# Side-chain substitutions in a minibinder for a GIY-YIG domain-containing protein

The surface covered on this bacterial GIY-YIG domain-containing protein is a helical stretch rich in aromatic and leucine side chains, bordered by more polar loops. A 75-residue minibinder lies across it, mainly using its first and third helices. All structures and binding outcomes here are computed, not measured.

Target sequence: MPDSIQQEARQILDTLAFTPFDQCHPLSHEFLSIPATAGLYAFRHLTEGLLYIGKAKNLRDRLRGGHKAFLWGWLDRYDPEDVRIAFVTLNQWQKPGLLYELETLILQASNPPYNVKIPREV

Starting binder: HFNYYNMSDKKYEIIVDLGFKPMESALEKAKKYGAKARPSEKIAEDSIKKLKELVKAGKKREALEFYFRFFDKYL

Folding the sequences together gives this model.
């Protein structure tokens, strides 16, 4: 019998990776189109696809607070108009640790380049 | 807001601002918490100054190396 958390993780990954780019949220300093609730998020590139996946107890605050994945995009010379945010909100009544468990499964299945990239070899 | 880009890279303003914002937040926390803060206010101020100098000089890779060492140590 499939584990319901594993099935939920796969569905979340499908949303993060494959939501059409034009439905993903453009970058802004305020991220007002992104709800101030718990969930998982992805940095999506127009042609390169999935760049980074993370979790937050407050999606809006996580992005407004700044993020190192933006700097990887800057180093790679990606046009800011070609980078957008996809996200999935989670029910606030879900059990503790659910975000961590889902993120772990999703990262194991996708391994996005900016989640593992470290600029120490330069 | 701190200007972390040179004018030839103006189109990247938003991702540079958002990328380096955690260092600004560390300075704000250091001012708020005083002697309890990690990093201290002086370390945060000096780090922001150096980061701005590297970016203004067009030393993008050096700026990122400096920032990621700061991030790993304090953030």
């Amino acid at each position: 019998m499939p584990d319901s958390i594993q099935q939920e993780a796969r569905q979340i990954l499908d949303t993060l990776a494959f939501t059409p780019f034009d439905q993903c949220h453009p970058l802004s300093h305020e991220f007002l189109s992104i709800p101030a609730t718990a969930g998982l998020y992805a940095f999506r590139h127009l042609t390169e696809g999935l760049l980074y996946i993370g979790k937050a107890k407050n999606l809006r605050d996580r992005l407004r607070g700044g993020h190192k994945a933006f700097l990887w995009g800057w180093l790679d010379r990606y046009d800011p108009e070609d980078v957008r945010i996809a996200f999935v909100t989670l029910n606030q009544w879900q059990k503790p640790g659910l975000l961590y468990e889902l993120e772990t499964l999703i990262l194991q299945a996708s391994n996005p380049p900016y989640n593992v990239k470290i600029p120490r070899e330069v | 807001h701190f200007n972390y880009y040179n004018m030839s890279d103006k189109k990247y303003e938003i991702i540079v601002d958002l990328g380096f914002k955690p260092m600004e937040s560390a300075l704000e926390k250091a001012k708020k918490y005083g002697a309890k803060a990690r990093p201290s206010e002086k370390i945060a101020e000096d780090s922001i100054k150096k980061l701005k100098e590297l970016v203004k000089a067009g030393k993008k890779r050096e700026a990122l190396e400096f920032y990621f060492r700061f991030f790993d140590k304090y953030l």

Each mutant is built on and compared with the baseline, the best design so far. Substitutions come in pairs, so their individual effects can only be inferred.

1. Changing binder Lys60 to His and Tyr67 to Met reduces predicted binding. Both sit in helix 3. Methionine still rests on target Leu71, but histidine gives up lysine's contact with target Leu75, perhaps for lack of reach. Binder Arg61 also leaves target Val122. The starting design remains the baseline.

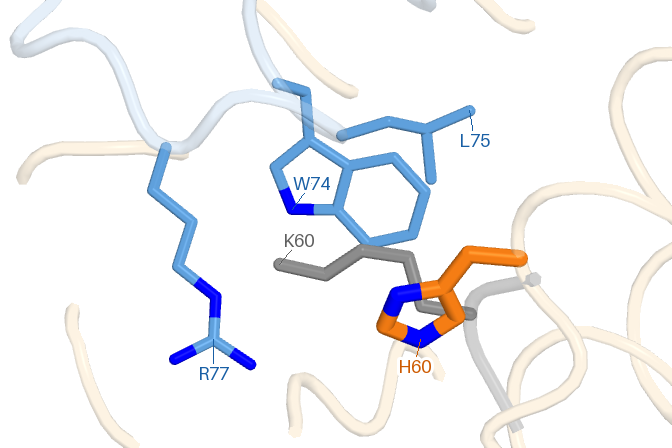
Binder Lys60 (gray) to His (orange), with target Trp74, Leu75 and Arg77 in blue. The close-ups each come from a single predicted structure, whose polar contacts are dashed; the description keeps to bonds found in a majority of the models.

2. With Ile14 to Arg and Lys60 to Val, predicted binding is much weaker. Ile14, in helix 1, nestles against target Leu27, Ser28, His29 and Pro80, where a long, charged side chain may fit poorly. The mutant cannot be placed reliably, so its new contacts are unknown.

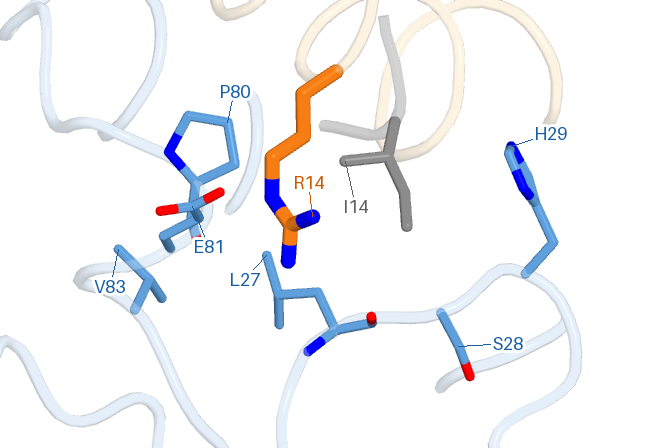
Ile14 to Arg, overlaid on the baseline pose, with target Leu27, Ser28, His29 and Pro80.

3. Asp17 to Gly with Asp72 to Trp is predicted to be very harmful, leaving no dependable binding position. Glycine removes the side chain that hydrogen-bonds to target His29 and may loosen helix 1. Binder Asp72 has no lasting target contact, so its part is unclear.

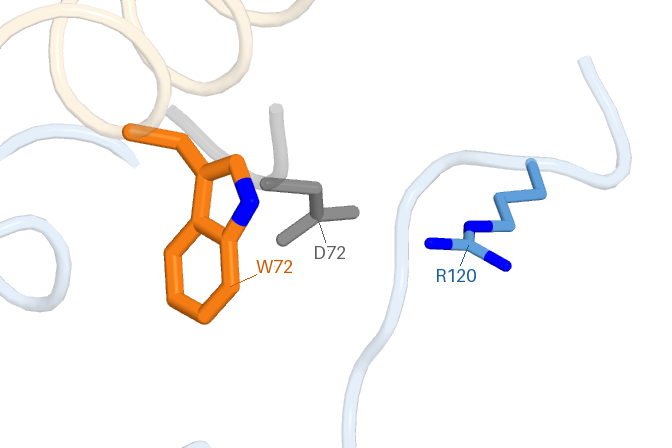
Asp72 to Trp, overlaid on the baseline pose, with target Arg120.

4. The modelled interface deteriorates sharply with Leu18 to Ile and Phe68 to His, and the binder's placement becomes uncertain. Leu18 touches target Phe31 and Phe70 and makes a backbone-to-backbone hydrogen bond with His67. Isoleucine branches closer to the backbone and could disturb this arrangement. Histidine offers a more polar ring where binder Phe68 meets target Lys68, Trp72 and Pro119.

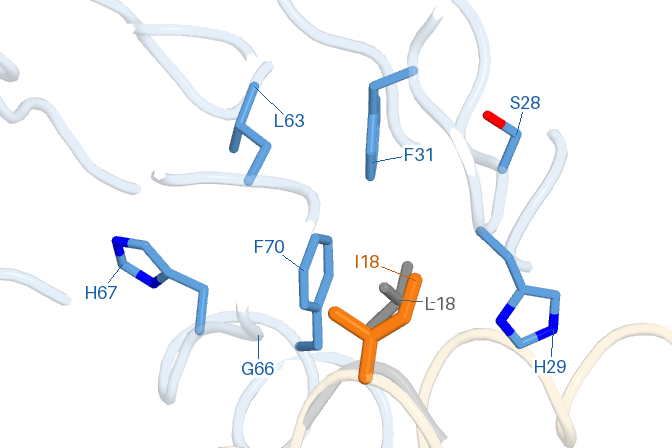
Leu18 to Ile, with target Phe31, His67 and Phe70.

5. Lys21 to Ser and Pro22 to Gln greatly reduce predicted binding, and no convincing complex emerges. The original helix 1 residues lie against target Gly65 and Gly66, with the lysine hydrogen-bonding to the backbone of Arg64. Serine is probably too short to make that bond.

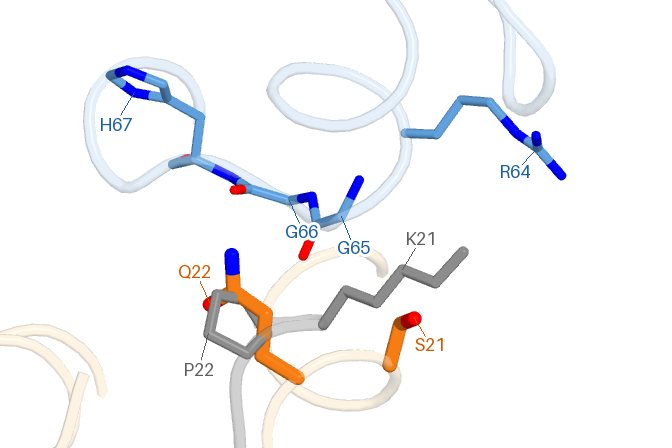
Lys21 to Ser and Pro22 to Gln, overlaid on the baseline pose, with target Arg64, Gly65 and Gly66.

6. For Leu64 to Phe plus Phe68 to Ile, predicted binding is far weaker, with no trustworthy geometry. In the baseline, Leu64 meets target Leu75, while Phe68 reaches target Lys68, Trp72 and Pro119. Both replacements are hydrophobic, which suggests that shape also matters along helix 3.

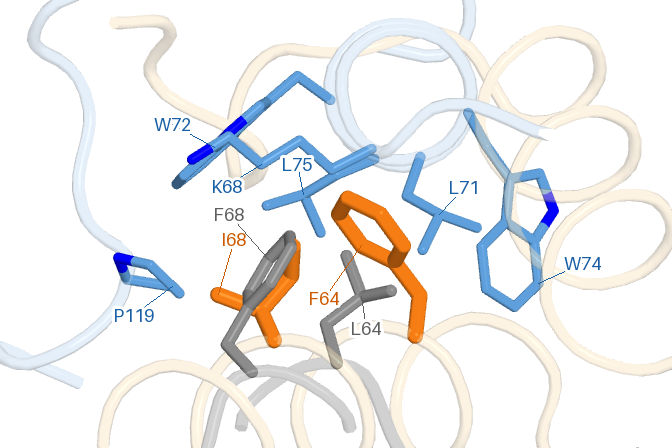
Leu64 to Phe and Phe68 to Ile, overlaid on the baseline pose, with target Lys68, Trp72 and Leu75.

7. Combining Leu18 to Gln with Arg61 to Ser is predicted to be highly harmful, and the new contacts are unresolved. A polar amide is probably a poor partner for target Phe31 and Phe70, while serine may fall short of target Val122, which the arginine touches.

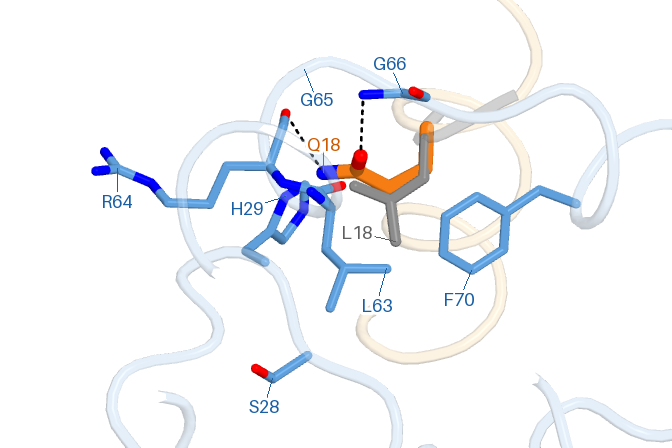
Leu18 to Gln, with target His29, Gly66 and Phe70.

8. After Gly19 to Leu and Arg61 to Gly, the modelled interface deteriorates badly and has no clear arrangement. Gly19 only grazes target His67, Phe70 and Leu71, but there may be no room for a side chain there. Glycine at 61 also removes the side chain that reaches target Val122.

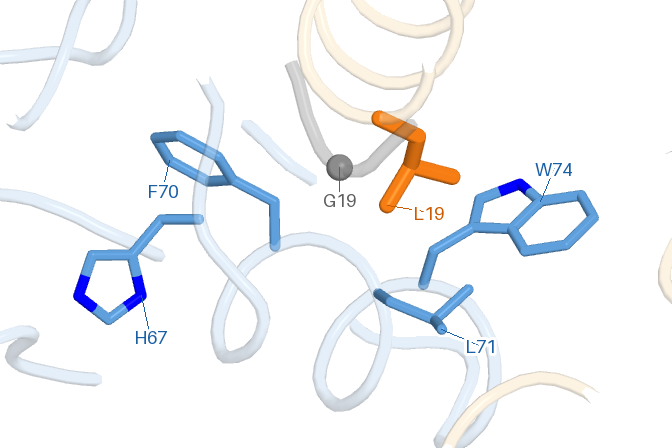
Gly19 to Leu, with target His67, Phe70, Leu71 and Trp74.

9. Predicted binding is greatly reduced by Ile15 to Asp and Arg61 to Lys. Ile15 sits among target Phe70, Trp74 and Pro80, where burying a carboxylate should be costly. Lysine seems a milder change beside target Val122, though the mutant's placement is too uncertain to check.

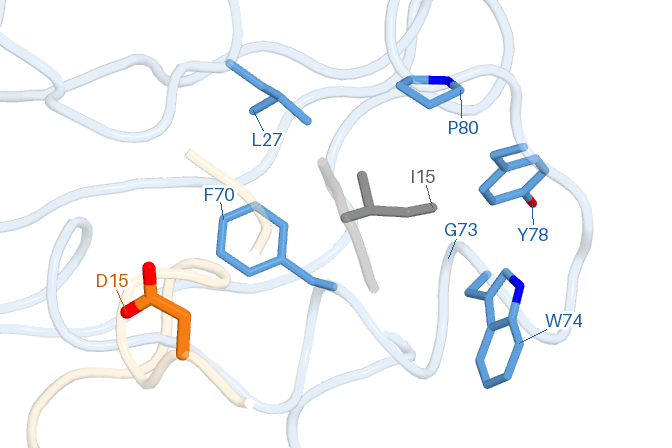
Ile15 to Asp, overlaid on the baseline pose, with target Phe70, Trp74 and Pro80.

10. Asp17 to Thr and Gly19 to Gln make predicted binding much weaker, without a well-defined complex. Threonine may lose the hydrogen bond to target His29. Glutamine, like leucine before it, could crowd the space beside target Phe70 and Leu71.

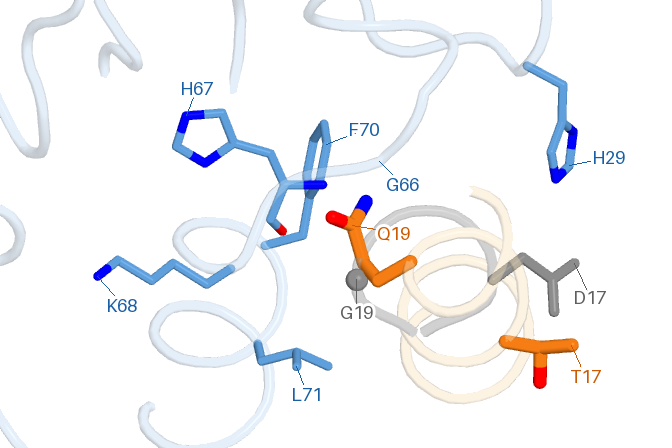
Asp17 to Thr and Gly19 to Gln, overlaid on the baseline pose, with target His29, Phe70 and Leu71.

11. The pairing of Asp17 to Lys and Pro22 to Ala is predicted to be very harmful. It reverses the charge next to target His29 and removes the ring resting on target Gly66. Either could explain why the binder finds no reliable position.

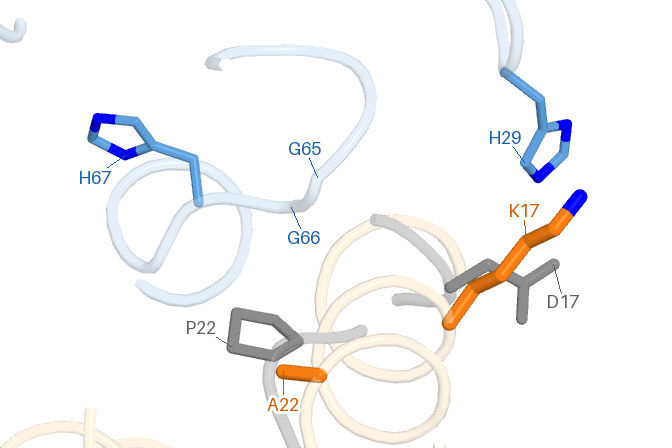
Asp17 to Lys and Pro22 to Ala, overlaid on the baseline pose, with target His29 and Gly66.

12. With Ile15 to Lys and Lys21 to Glu, the modelled interface deteriorates severely, leaving its contacts unreadable. Positive charge probably suits target Phe70, Trp74 and Pro80 no better than negative charge. Glutamate also cannot replace lysine as a hydrogen-bond donor to the backbone of target Arg64.

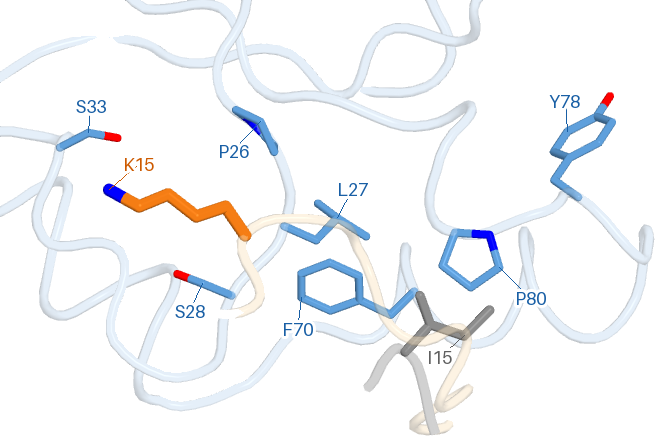
Ile15 to Lys, overlaid on the baseline pose, with target Phe70, Tyr78 and Pro80.

13. Lys11 to Ile alongside Ile14 to Tyr sharply reduces predicted binding, and the binder's orientation is in doubt. The binder loop loses the charge that forms a salt bridge with target Asp79, and tyrosine may be too bulky beside target Leu27, Ser28 and His29.

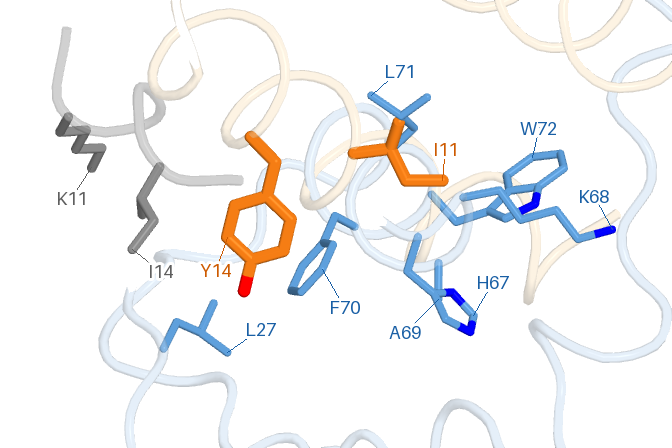
Lys11 to Ile and Ile14 to Tyr, overlaid on the baseline pose, with target Leu27, His67 and Phe70.

14. Predicted binding is far weaker with Leu18 to Tyr and Phe68 to Leu, which yield no credible complex. Tyrosine may overfill the space by target Phe31 and Phe70, while leucine lacks the flat ring that meets target Lys68, Trp72 and Pro119. The baseline is still the starting design.

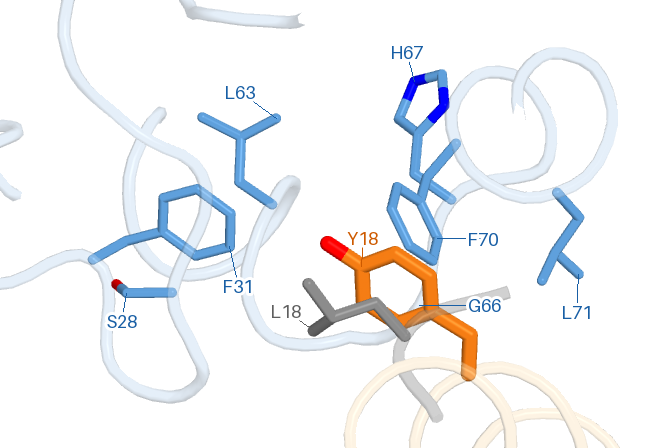
Leu18 to Tyr, with target Phe31, His67 and Phe70.

15. With Ile15 to Leu and Asp17 to Asn, predicted binding is improved. Leucine keeps the contacts with target Phe70, Trp74 and Pro80, and asparagine leans on target His29 instead of hydrogen-bonding to it. Binder Arg61 and Phe68 lose touch with target Val122 and Trp72, respectively. The contacts do not explain the gain, though leucine's greater preference for helices may contribute. This mutant becomes the baseline.

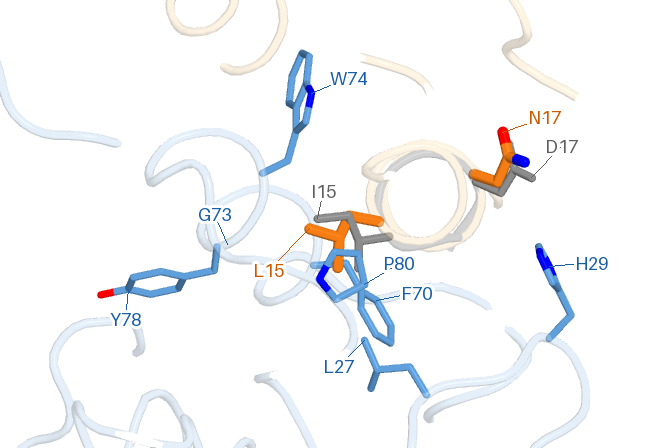
Ile15 to Leu and Asp17 to Asn, with target His29, Phe70, Trp74 and Pro80.

16. His1 to Gln and Ile14 to Leu make predicted binding stronger. Position 1 has no persistent target contact before or after. Leu14 stays against target Leu27, Ser28 and His29 but lets go of Pro80, while binder Phe68 regains target Trp72. Leucine's shape may help the binder seat better. Both substitutions are carried forward.

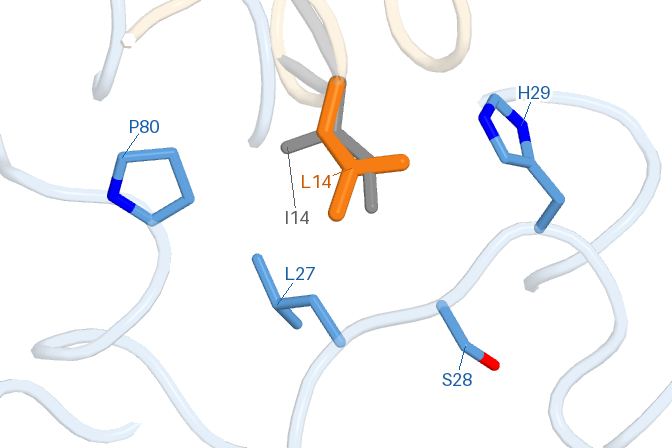
Ile14 to Leu, with target Leu27, Ser28, His29 and Pro80.

17. Leu14 to Thr with Lys60 to Arg is predicted to be very harmful, giving no secure placement. Threonine offers less hydrophobic surface to target Leu27, Ser28 and His29. In this baseline, Lys60 lies on target Trp74 and hydrogen-bonds to its backbone, close to the positive charge of target Arg77, where a bulkier cation may fit poorly. Neither substitution is kept.

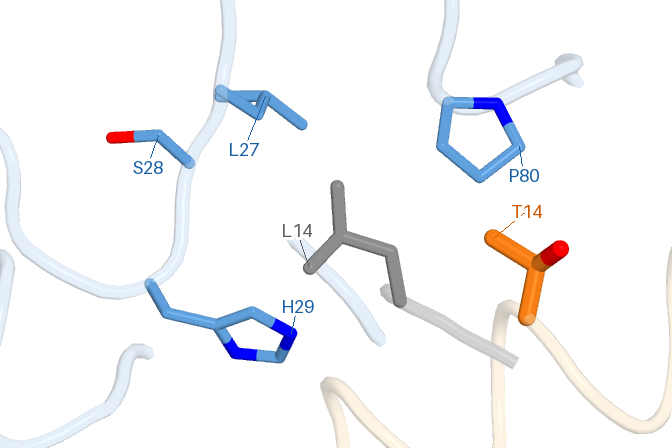
Leu14 to Thr, with target Leu27, Ser28, His29 and Pro80.

The best design overall is mutant 16, carrying His1 to Gln, Ile14 to Leu, Ile15 to Leu and Asp17 to Asn. Its predicted binding is much stronger than the starting design's, and its interface is modelled with confidence.

Final binder: QFNYYNMSDKKYELLVNLGFKPMESALEKAKKYGAKARPSEKIAEDSIKKLKELVKAGKKREALEFYFRFFDKYL

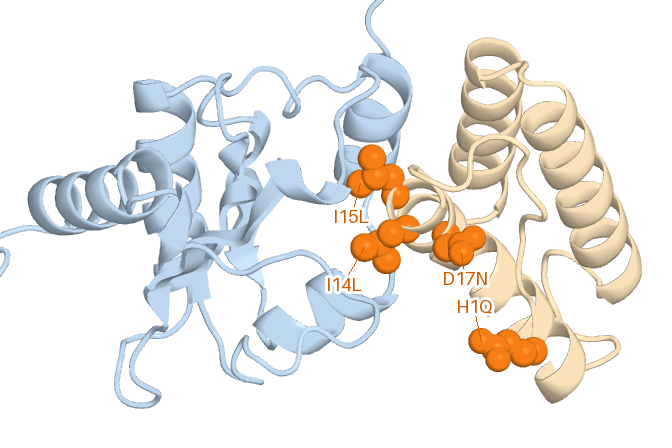
The final complex, with the target pale blue, the binder pale orange and side chains that differ from the start as orange spheres.

The predictions favor medium-sized aliphatic side chains along binder helix 1: Leu14 against the target loop from Leu27 to His29, Leu15 against target Phe70, Trp74 and Pro80, and Leu18 against target Phe31 and Phe70. Binder Tyr12, Val16, Phe20 and Val55, never varied here, also surround target Trp74. From helix 3, Leu64, Tyr67 and Phe68 together cover target Leu71, Trp72 and Leu75.

Around this hydrophobic center, the favored binder keeps Lys11 for a salt bridge with target Asp79, and Lys21 and Lys60 for hydrogen bonds to the target backbone. It retains compact Gly19 and Pro22, keeps Arg61 beside target Val122, and accepts neutral asparagine at 17.

With the caveat that every substitution has a partner, the predictions argue against charged, polar or aromatic replacements at binder positions 14, 15 and 18, large side chains at 19, and replacing Phe68. Even isoleucine at 18 appears in a mutant with much weaker predicted binding, so side-chain shape deserves as much attention as hydrophobicity.